A tyrosine stood out on the helical face of the target, a DUF1320 domain-containing protein from Opitutaceae, with hydrophobic side chains, charged groups and a short loop nearby. The binder facing it was a nanobody. All structures and outcomes here came from a structural model and are plausible predictions that no experiment has checked.

Target sequence: MQWITLTAADLNDYLLAKQMEALRTKALAAGQADPFGPVAVDVVNKVRSYIASNTANRVSATPLAIPPELKIDTCYLIIAPMLGRLGIDLTKDQSEAVARAYSTLIGLRDKKLLVSMPDDPVEPDVQPESAPGFWGSDEKIPL

Starting nanobody: DVQLQASGGGSVQAGGSLRLSCVASQNIFGDAYAGWYRQVPGSQRERVALIFLNDIYYAGSVEGRFTISRDNAKNSIYLQMNNLKPEDSAVYYCRAIFRRDYWGQGTQVTVSS

Here is the predicted structure of the unmutated complex.
Amino acid sequence: MQWITLTAADLNDYLLAKQMEALRTKALAAGQADPFGPVAVDVVNKVRSYIASNTANRVSATPLAIPPELKIDTCYLIIAPMLGRLGIDLTKDQSEAVARAYSTLIGLRDKKLLVSMPDDPVEPDVQPESAPGFWGSDEKIPL
Amino acid sequence: DVQLQASGGGSVQAGGSLRLSCVASQNIFGDAYAGWYRQVPGSQRERVALIFLNDIYYAGSVEGRFTISRDNAKNSIYLQMNNLKPEDSAVYYCRAIFRRDYWGQGTQVTVSS
Repeated sequence: MQWITLTAADLNDYLLAKQMEALRTKALAAGQADPFGPVAVDVVNKVRSYIASNTANRVSATPLAIPPELKIDTCYLIIAPMLGRLGIDLTKDQSEAVARAYSTLIGLRDKKLLVSMPDDPVEPDVQPESAPGFWGSDEKIPL
Repeated sequence: DVQLQASGGGSVQAGGSLRLSCVASQNIFGDAYAGWYRQVPGSQRERVALIFLNDIYYAGSVEGRFTISRDNAKNSIYLQMNNLKPEDSAVYYCRAIFRRDYWGQGTQVTVSS
């Protein structure tokens, strides 16, 4: 499965029109740093760590890539702090979506959920010097 | 299944300080979207402070006077309120979004001139 890298435009489907306008107004201000990059790095790295905590999953070797099935959950986890920086509270629906995203992450950590295998999975970079046979492969990964 | 318990409210004179505490029944504040809100009767709840991952936000009316903090070992967030003004009088609520949207019971803050 091709894993994806999120952009600021990917958030638009999950924002109210007035929230999108507020984010654009901040981005247009002179000297204003775009908060998407730093916020997305923090959130996506957290999501990737939850995926990696289950050894039946593999993360993509592409930095900041996520499984497509986690796109919506990850977008809501990015939206929350971006709106917070502007003093804009989450709607009820957005708050519930954030809560569902946390439930998904907990399901990954608790080894109850699998994600699609990326096309470019990170392999172990250490060859066991005393181990026989094939290196770094899990030939029986439950799906 | 997570319960939030807010405490530390009371009456103080203008210019005084209070520290609010919110204790969670489970260790959630390291990951949760969490913060403090306040409400004056007849008004909507106002977000006062937010903490989420590495980000902290304050309402403009309290910036420089209030400080949110988190102690994950005690399953707690705090609101240190300094240089209190009569307009800070309200019921203060802690909130956390984790697996659900959790709200603590309110704690009354009253600031007299």

Numbering runs sequentially along each chain, without an antibody scheme. Every edit was made in the nanobody and compared with the working design, the best up to that point.

## Phe98 to Ile

Phe98, in CDR3, lay against the target's Tyr102 and Ile106. Editing it to Ile was predicted to be severely damaging. No reliable pose emerged, perhaps because a short, branched side chain could not replace a flat ring.

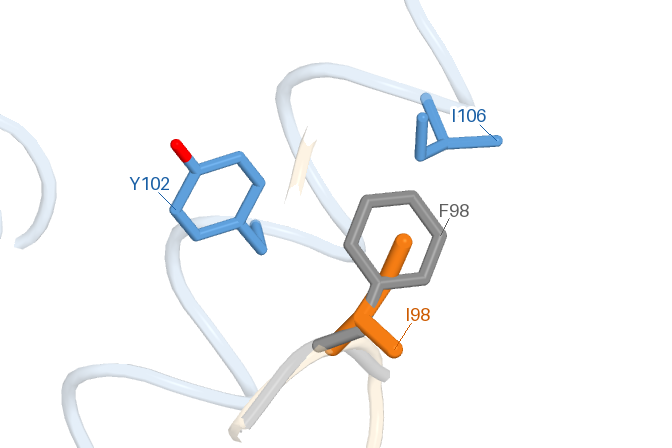
Phe98 to Ile, with the old side chain gray, the new one orange and the target's Tyr102 and Ile106 blue. Here and below, any dashes link polar atoms that lie close in one sampled model; the text goes by what most predictions agree on, which may be fewer bonds.

## Asp31 to Ser

Ser replaced CDR1's Asp31, which formed a salt bridge with the target's Lys46, a hydrogen bond to Tyr50 and a backbone hydrogen bond to Tyr102. The edit was predicted to be damaging. Docking became uncertain; Ser probably lacked the charge and reach to hold both Lys46 and Tyr50.

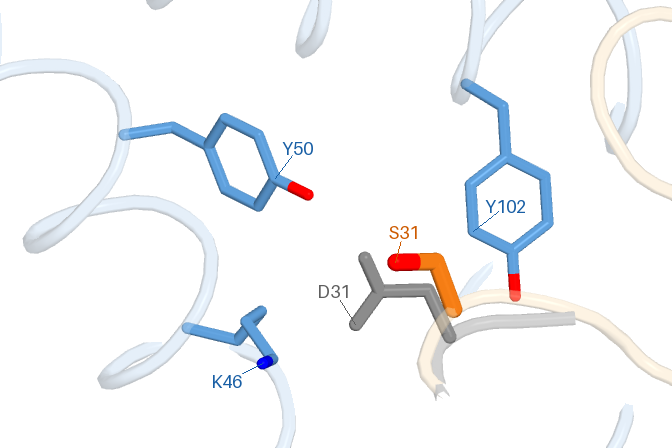
Asp31 to Ser, overlaid on the earlier pose, with target Lys46, Tyr50 and Tyr102.

## Tyr33 to Asp

Tyr33 of CDR1 covered the target's Ala80 and Leu90. Asp here was predicted to be highly damaging. The variant found no convincing pose, plausibly because a small, charged group suited that hydrophobic patch poorly.

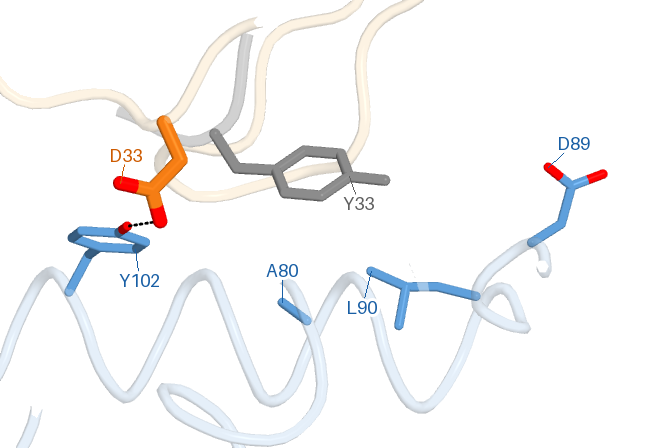
Tyr33 to Asp, near target Ala80, Asp89, Leu90 and Tyr102.

## Tyr57 to Asn

In CDR2, Tyr57 rested on the target's Gly84, Arg85 and Gly87. The edit to Asn was predicted to be strongly advantageous, and this variant became the working design. Asn still touched Gly84 and Arg85 but left Gly87. A compact, neutral side chain may have fitted better where the target's helix ended.

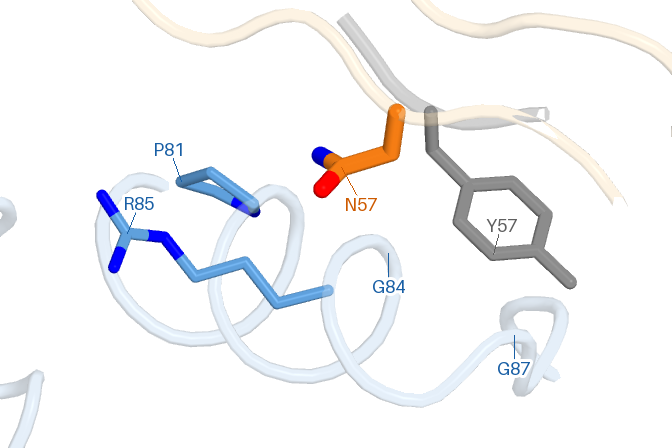
Tyr57 to Asn, with target Pro81, Gly84, Arg85 and Gly87.

## Tyr33 to Arg

Tyr33, the ring over the target's Ala80 and Leu90, was next exchanged for Arg. The prediction was again severely damaging, with no dependable pose. Both charges had now fared badly, suggesting that the patch preferred an uncharged, perhaps aromatic, partner.

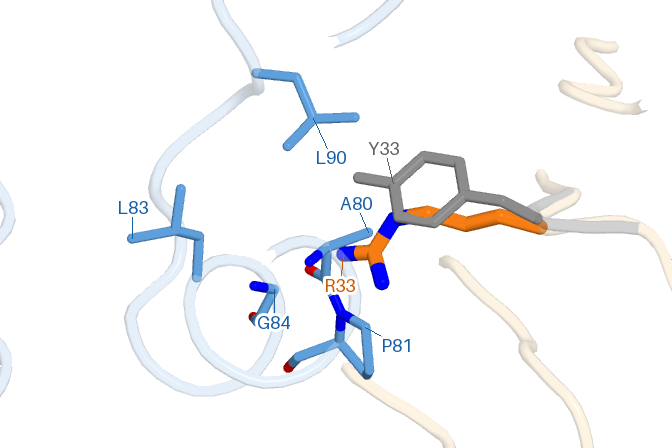
Tyr33 to Arg, overlaid on the earlier pose, with target Ala80, Pro81, Gly84 and Leu90.

## Arg95 to Thr

Thr took the place of CDR3's Arg95, which in the working design hydrogen-bonded to the target's Ser95. This was predicted to be very damaging, and the model could not place the nanobody reliably. Thr was probably too short to reach, though one bond hardly explained so large an effect.

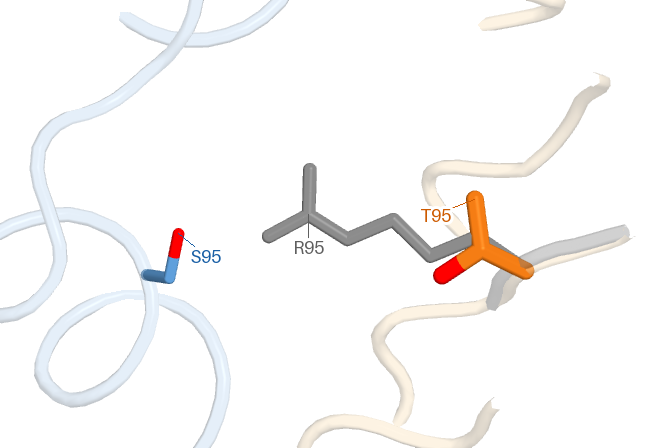
Arg95 to Thr, overlaid on the earlier pose, with target Ser95.

## Phe98 to Tyr

Editing Phe98 to Tyr added a hydroxyl to the ring touching the target's Tyr102 and Ile106. It was predicted to be tolerated, with no clear gain, so Phe stayed. Tyr kept both contacts and hydrogen-bonded to the target's Tyr50. Apparently the ring mattered more than the extra bond.

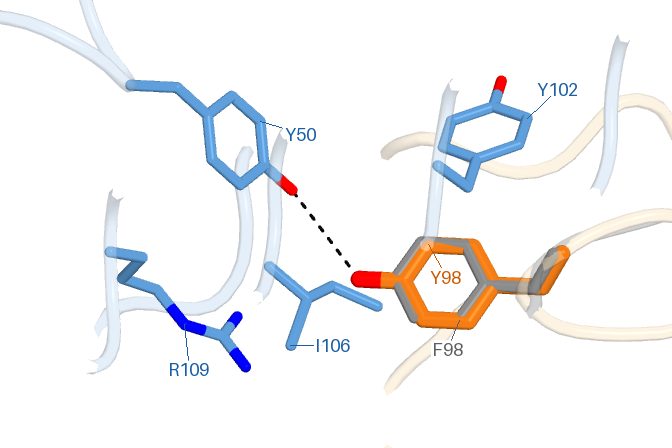
Phe98 to Tyr, among target Tyr50, Tyr102, Ile106 and Arg109.

## Leu53 to Tyr

Leu53, in CDR2, sat against the target's Asp42 and Val43. Tyr in its place was predicted to be heavily damaging. It touched the same two residues, so the contacts offered no explanation, although a rigid ring may have fitted less comfortably.

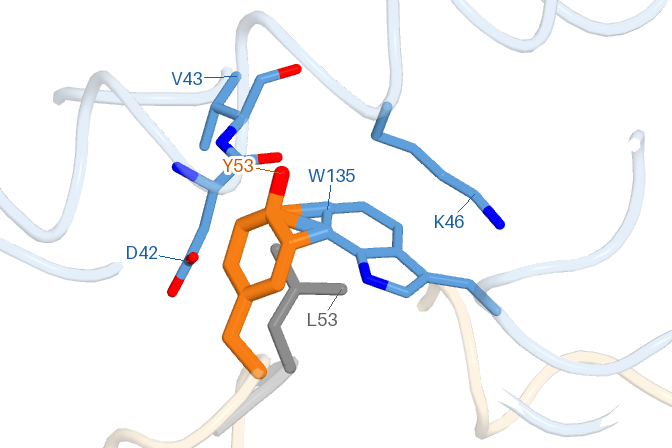
Leu53 to Tyr, with target Asp42, Val43, Lys46 and Trp135.

## Leu50 to Ile

CDR2's Leu50 only grazed the target's Gly84. The edit to Ile was predicted to be tolerated, making little difference, and was not kept. Ile had no consistent target contact, and the nanobody's Phe52 lost the target's Val43. Position 50 seemed peripheral.

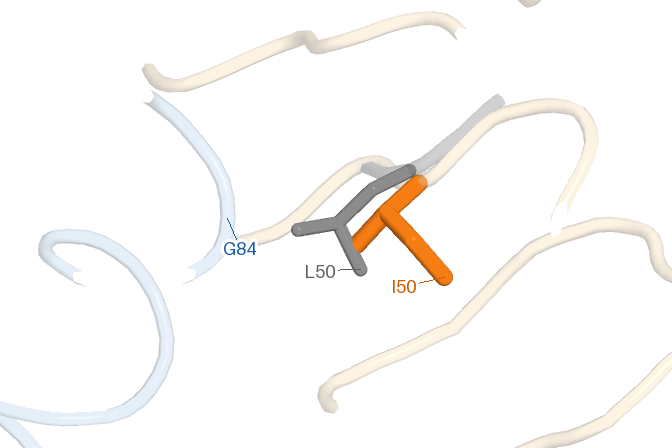
Leu50 to Ile, beside target Gly84.

## Ile97 to Val

Ile97 of CDR3 spanned the target's Ser95, Val98 and Ala99. Trimming it to Val was predicted to be damaging. Only the Val98 contact survived, so the missing carbon had probably helped cover this stretch of helix.

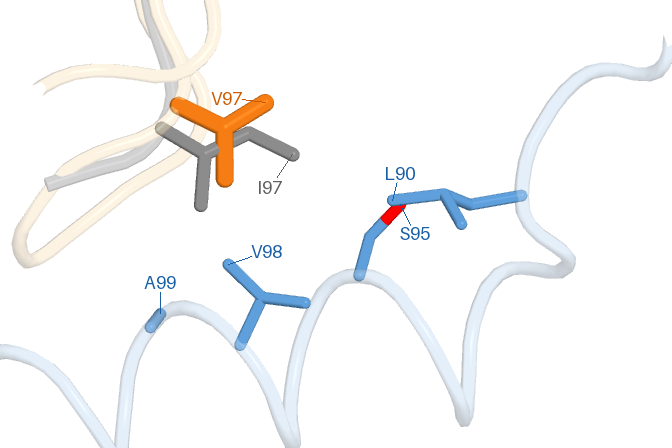
Ile97 to Val, with target Leu90, Ser95, Val98 and Ala99.

## Asn57 to Trp

Asn57, touching the target's Gly84 and Arg85, became Trp. The variant was predicted to be strongly damaging. Trp kept both contacts and reached Gly87, as Tyr had. The nanobody's Arg47 and Arg95 gained contacts with the target's Asp89, while its Phe52 lost Val43. A bulky ring here may have tilted the nanobody unfavorably.

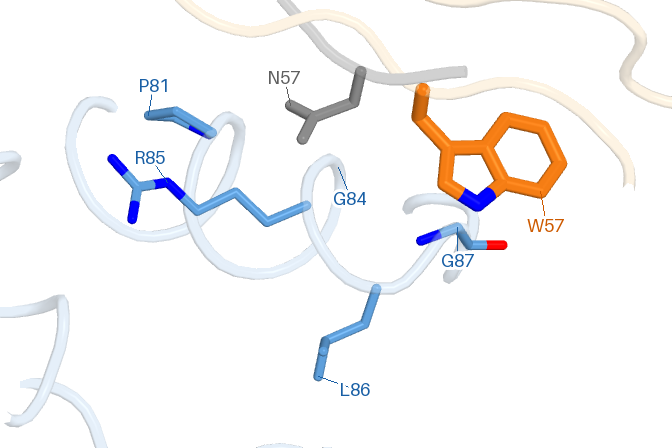
Asn57 to Trp, with target Gly84, Arg85, Leu86 and Gly87.

## Asn57 to Asp

Asp offered a charged counterpart to Asn57, still lying on the target's Gly84 and Arg85. This too was predicted to be severely damaging. Only Arg85 remained in contact, and the nanobody's Asp55 lost the target's Pro81. Small size was evidently insufficient; backbone carbonyls at the helix end, or Asp55 itself, may have repelled the charge.

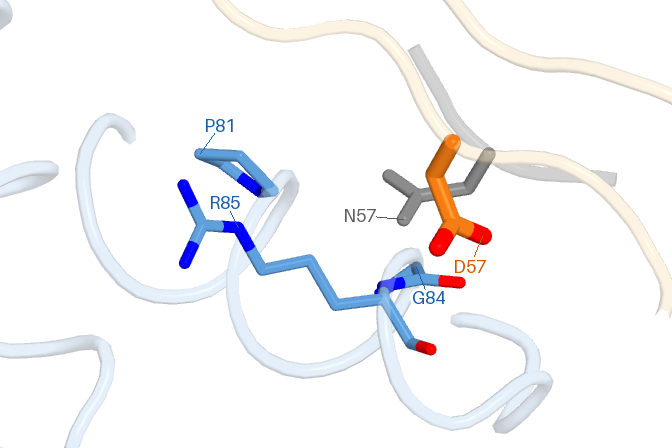
Asn57 to Asp, near target Pro81, Gly84 and Arg85.

## Ala32 to Val

Ala32, in CDR1, just brushed the target's Tyr102. Enlarging it to Val was predicted to be damaging. Val packed against Tyr102 and the nanobody's Arg47 hydrogen-bonded to the target's Gly84 backbone, but its Leu53 lost Asp42. The added bulk may have nudged the interface out of alignment.

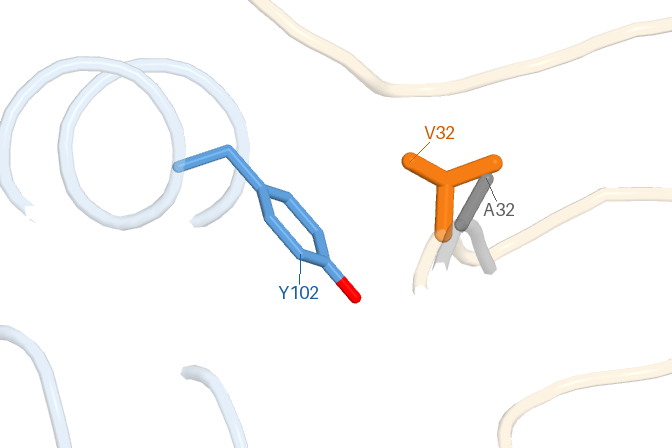
Ala32 to Val, beside target Tyr102.

## Phe98 to Arg

Arg was substituted for Phe98, the partner of the target's Tyr102 and Ile106. It was predicted to be highly damaging, leaving no trustworthy pose. Length apparently could not substitute for a ring, and the target's nearby Arg109 may have opposed the charge.

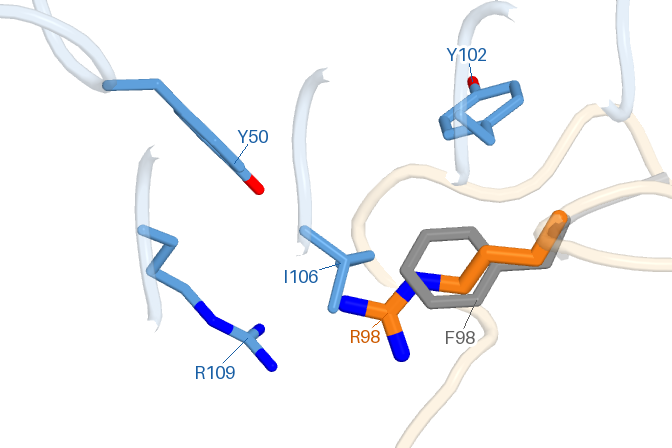
Phe98 to Arg, among target Tyr50, Tyr102, Ile106 and Arg109.

## Asp55 to Trp

CDR2's Asp55 touched the target's Pro81 and formed a salt bridge with Arg85. The edit to Trp was predicted to be damaging. Trp contacted Pro38, Val39, Asp42 and Arg85, hydrogen-bonding to Asp42. The nanobody's Asn57 gained bonds to the target's backbone, while its Asp31 lost packing against Lys46. The new contacts probably could not repay the lost salt bridge.

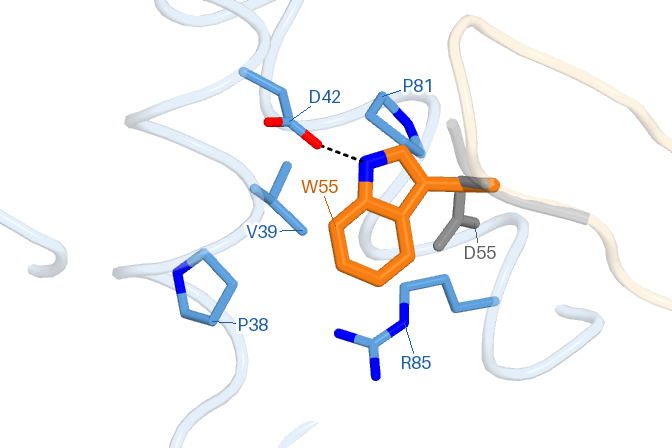
Asp55 to Trp, with target Pro38, Val39, Asp42, Pro81 and Arg85.

## Phe98 to Trp

Phe98, resting on the target's Tyr102 and Ile106, was changed to Trp. The edit was predicted to be advantageous and joined Asn57 in the working design. Both contacts remained, and the nanobody's Tyr33 gained a backbone hydrogen bond to Tyr102. The broader ring likely covered this surface more fully.

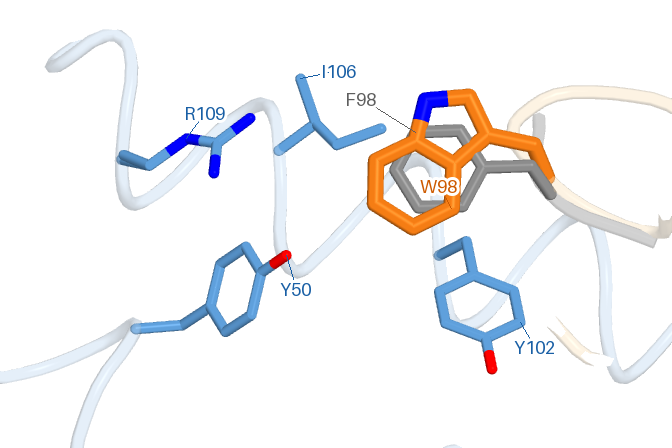
Phe98 to Trp, among target Tyr50, Tyr102, Ile106 and Arg109.

## Arg99 to Ala

Arg99, in CDR3, touched the target's Ile106 and formed a salt bridge with Asp110. Shortening it to Ala was predicted to be advantageous, and the edit was kept. Ala lightly met the target's Ala99, Tyr102, Ser103 and Ile106. The nanobody's Phe52 gained the target's Leu77, while its Tyr37 lost a hydrogen bond to Asp89. Removing a long side chain may have let the nanobody settle better, outweighing the salt bridge.

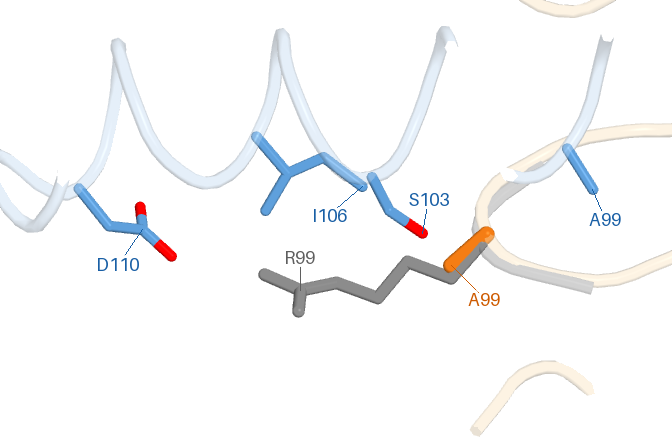
Arg99 to Ala, with target Ala99, Ser103, Ile106 and Asp110.

## What the target wanted

The best design carried Tyr57 to Asn, Phe98 to Trp and Arg99 to Ala. Together they were predicted to be strongly advantageous over the start, with a confidently modelled interface.

Final nanobody: DVQLQASGGGSVQAGGSLRLSCVASQNIFGDAYAGWYRQVPGSQRERVALIFLNDINYAGSVEGRFTISRDNAKNSIYLQMNNLKPEDSAVYYCRAIWARDYWGQGTQVTVSS

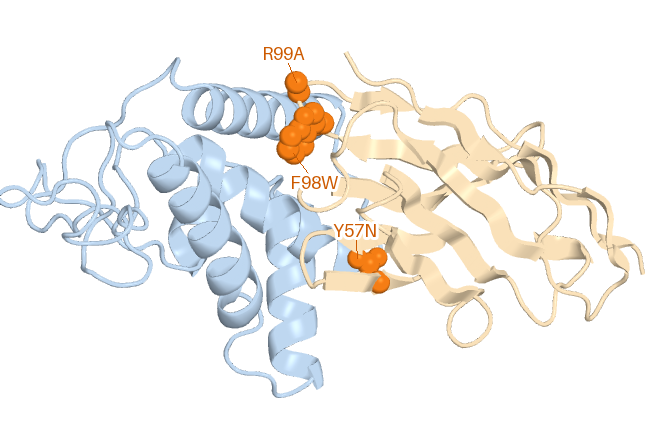
The final complex, with the target pale blue, the nanobody pale orange and the edited side chains as orange spheres.

The predictions favored an aromatic ring at nanobody position 98, ideally Trp, against the target's Tyr102 and Ile106. They also favored Tyr33 over the target's Ala80 and Leu90, Ile97 along its Ser95, Val98 and Ala99, and Leu53 beside its Asp42 and Val43. The nanobody's Phe52, never varied, covered the target's Val43, Leu77 and Pro81.

Around this packing, the model preferred to keep three charged nanobody residues: Asp31 facing the target's Lys46 and Tyr50, Asp55 facing its Arg85, and Arg95 reaching its Ser95. Small, neutral side chains did best elsewhere, with Asn at 57 and Ala at 32 and 99.

The predictions argued against charge at nanobody positions 33, 57 and 98, shortening at 95 and 97, and added bulk at 32, 53, 55 and 57. Extra contacts alone were no guarantee of a better design.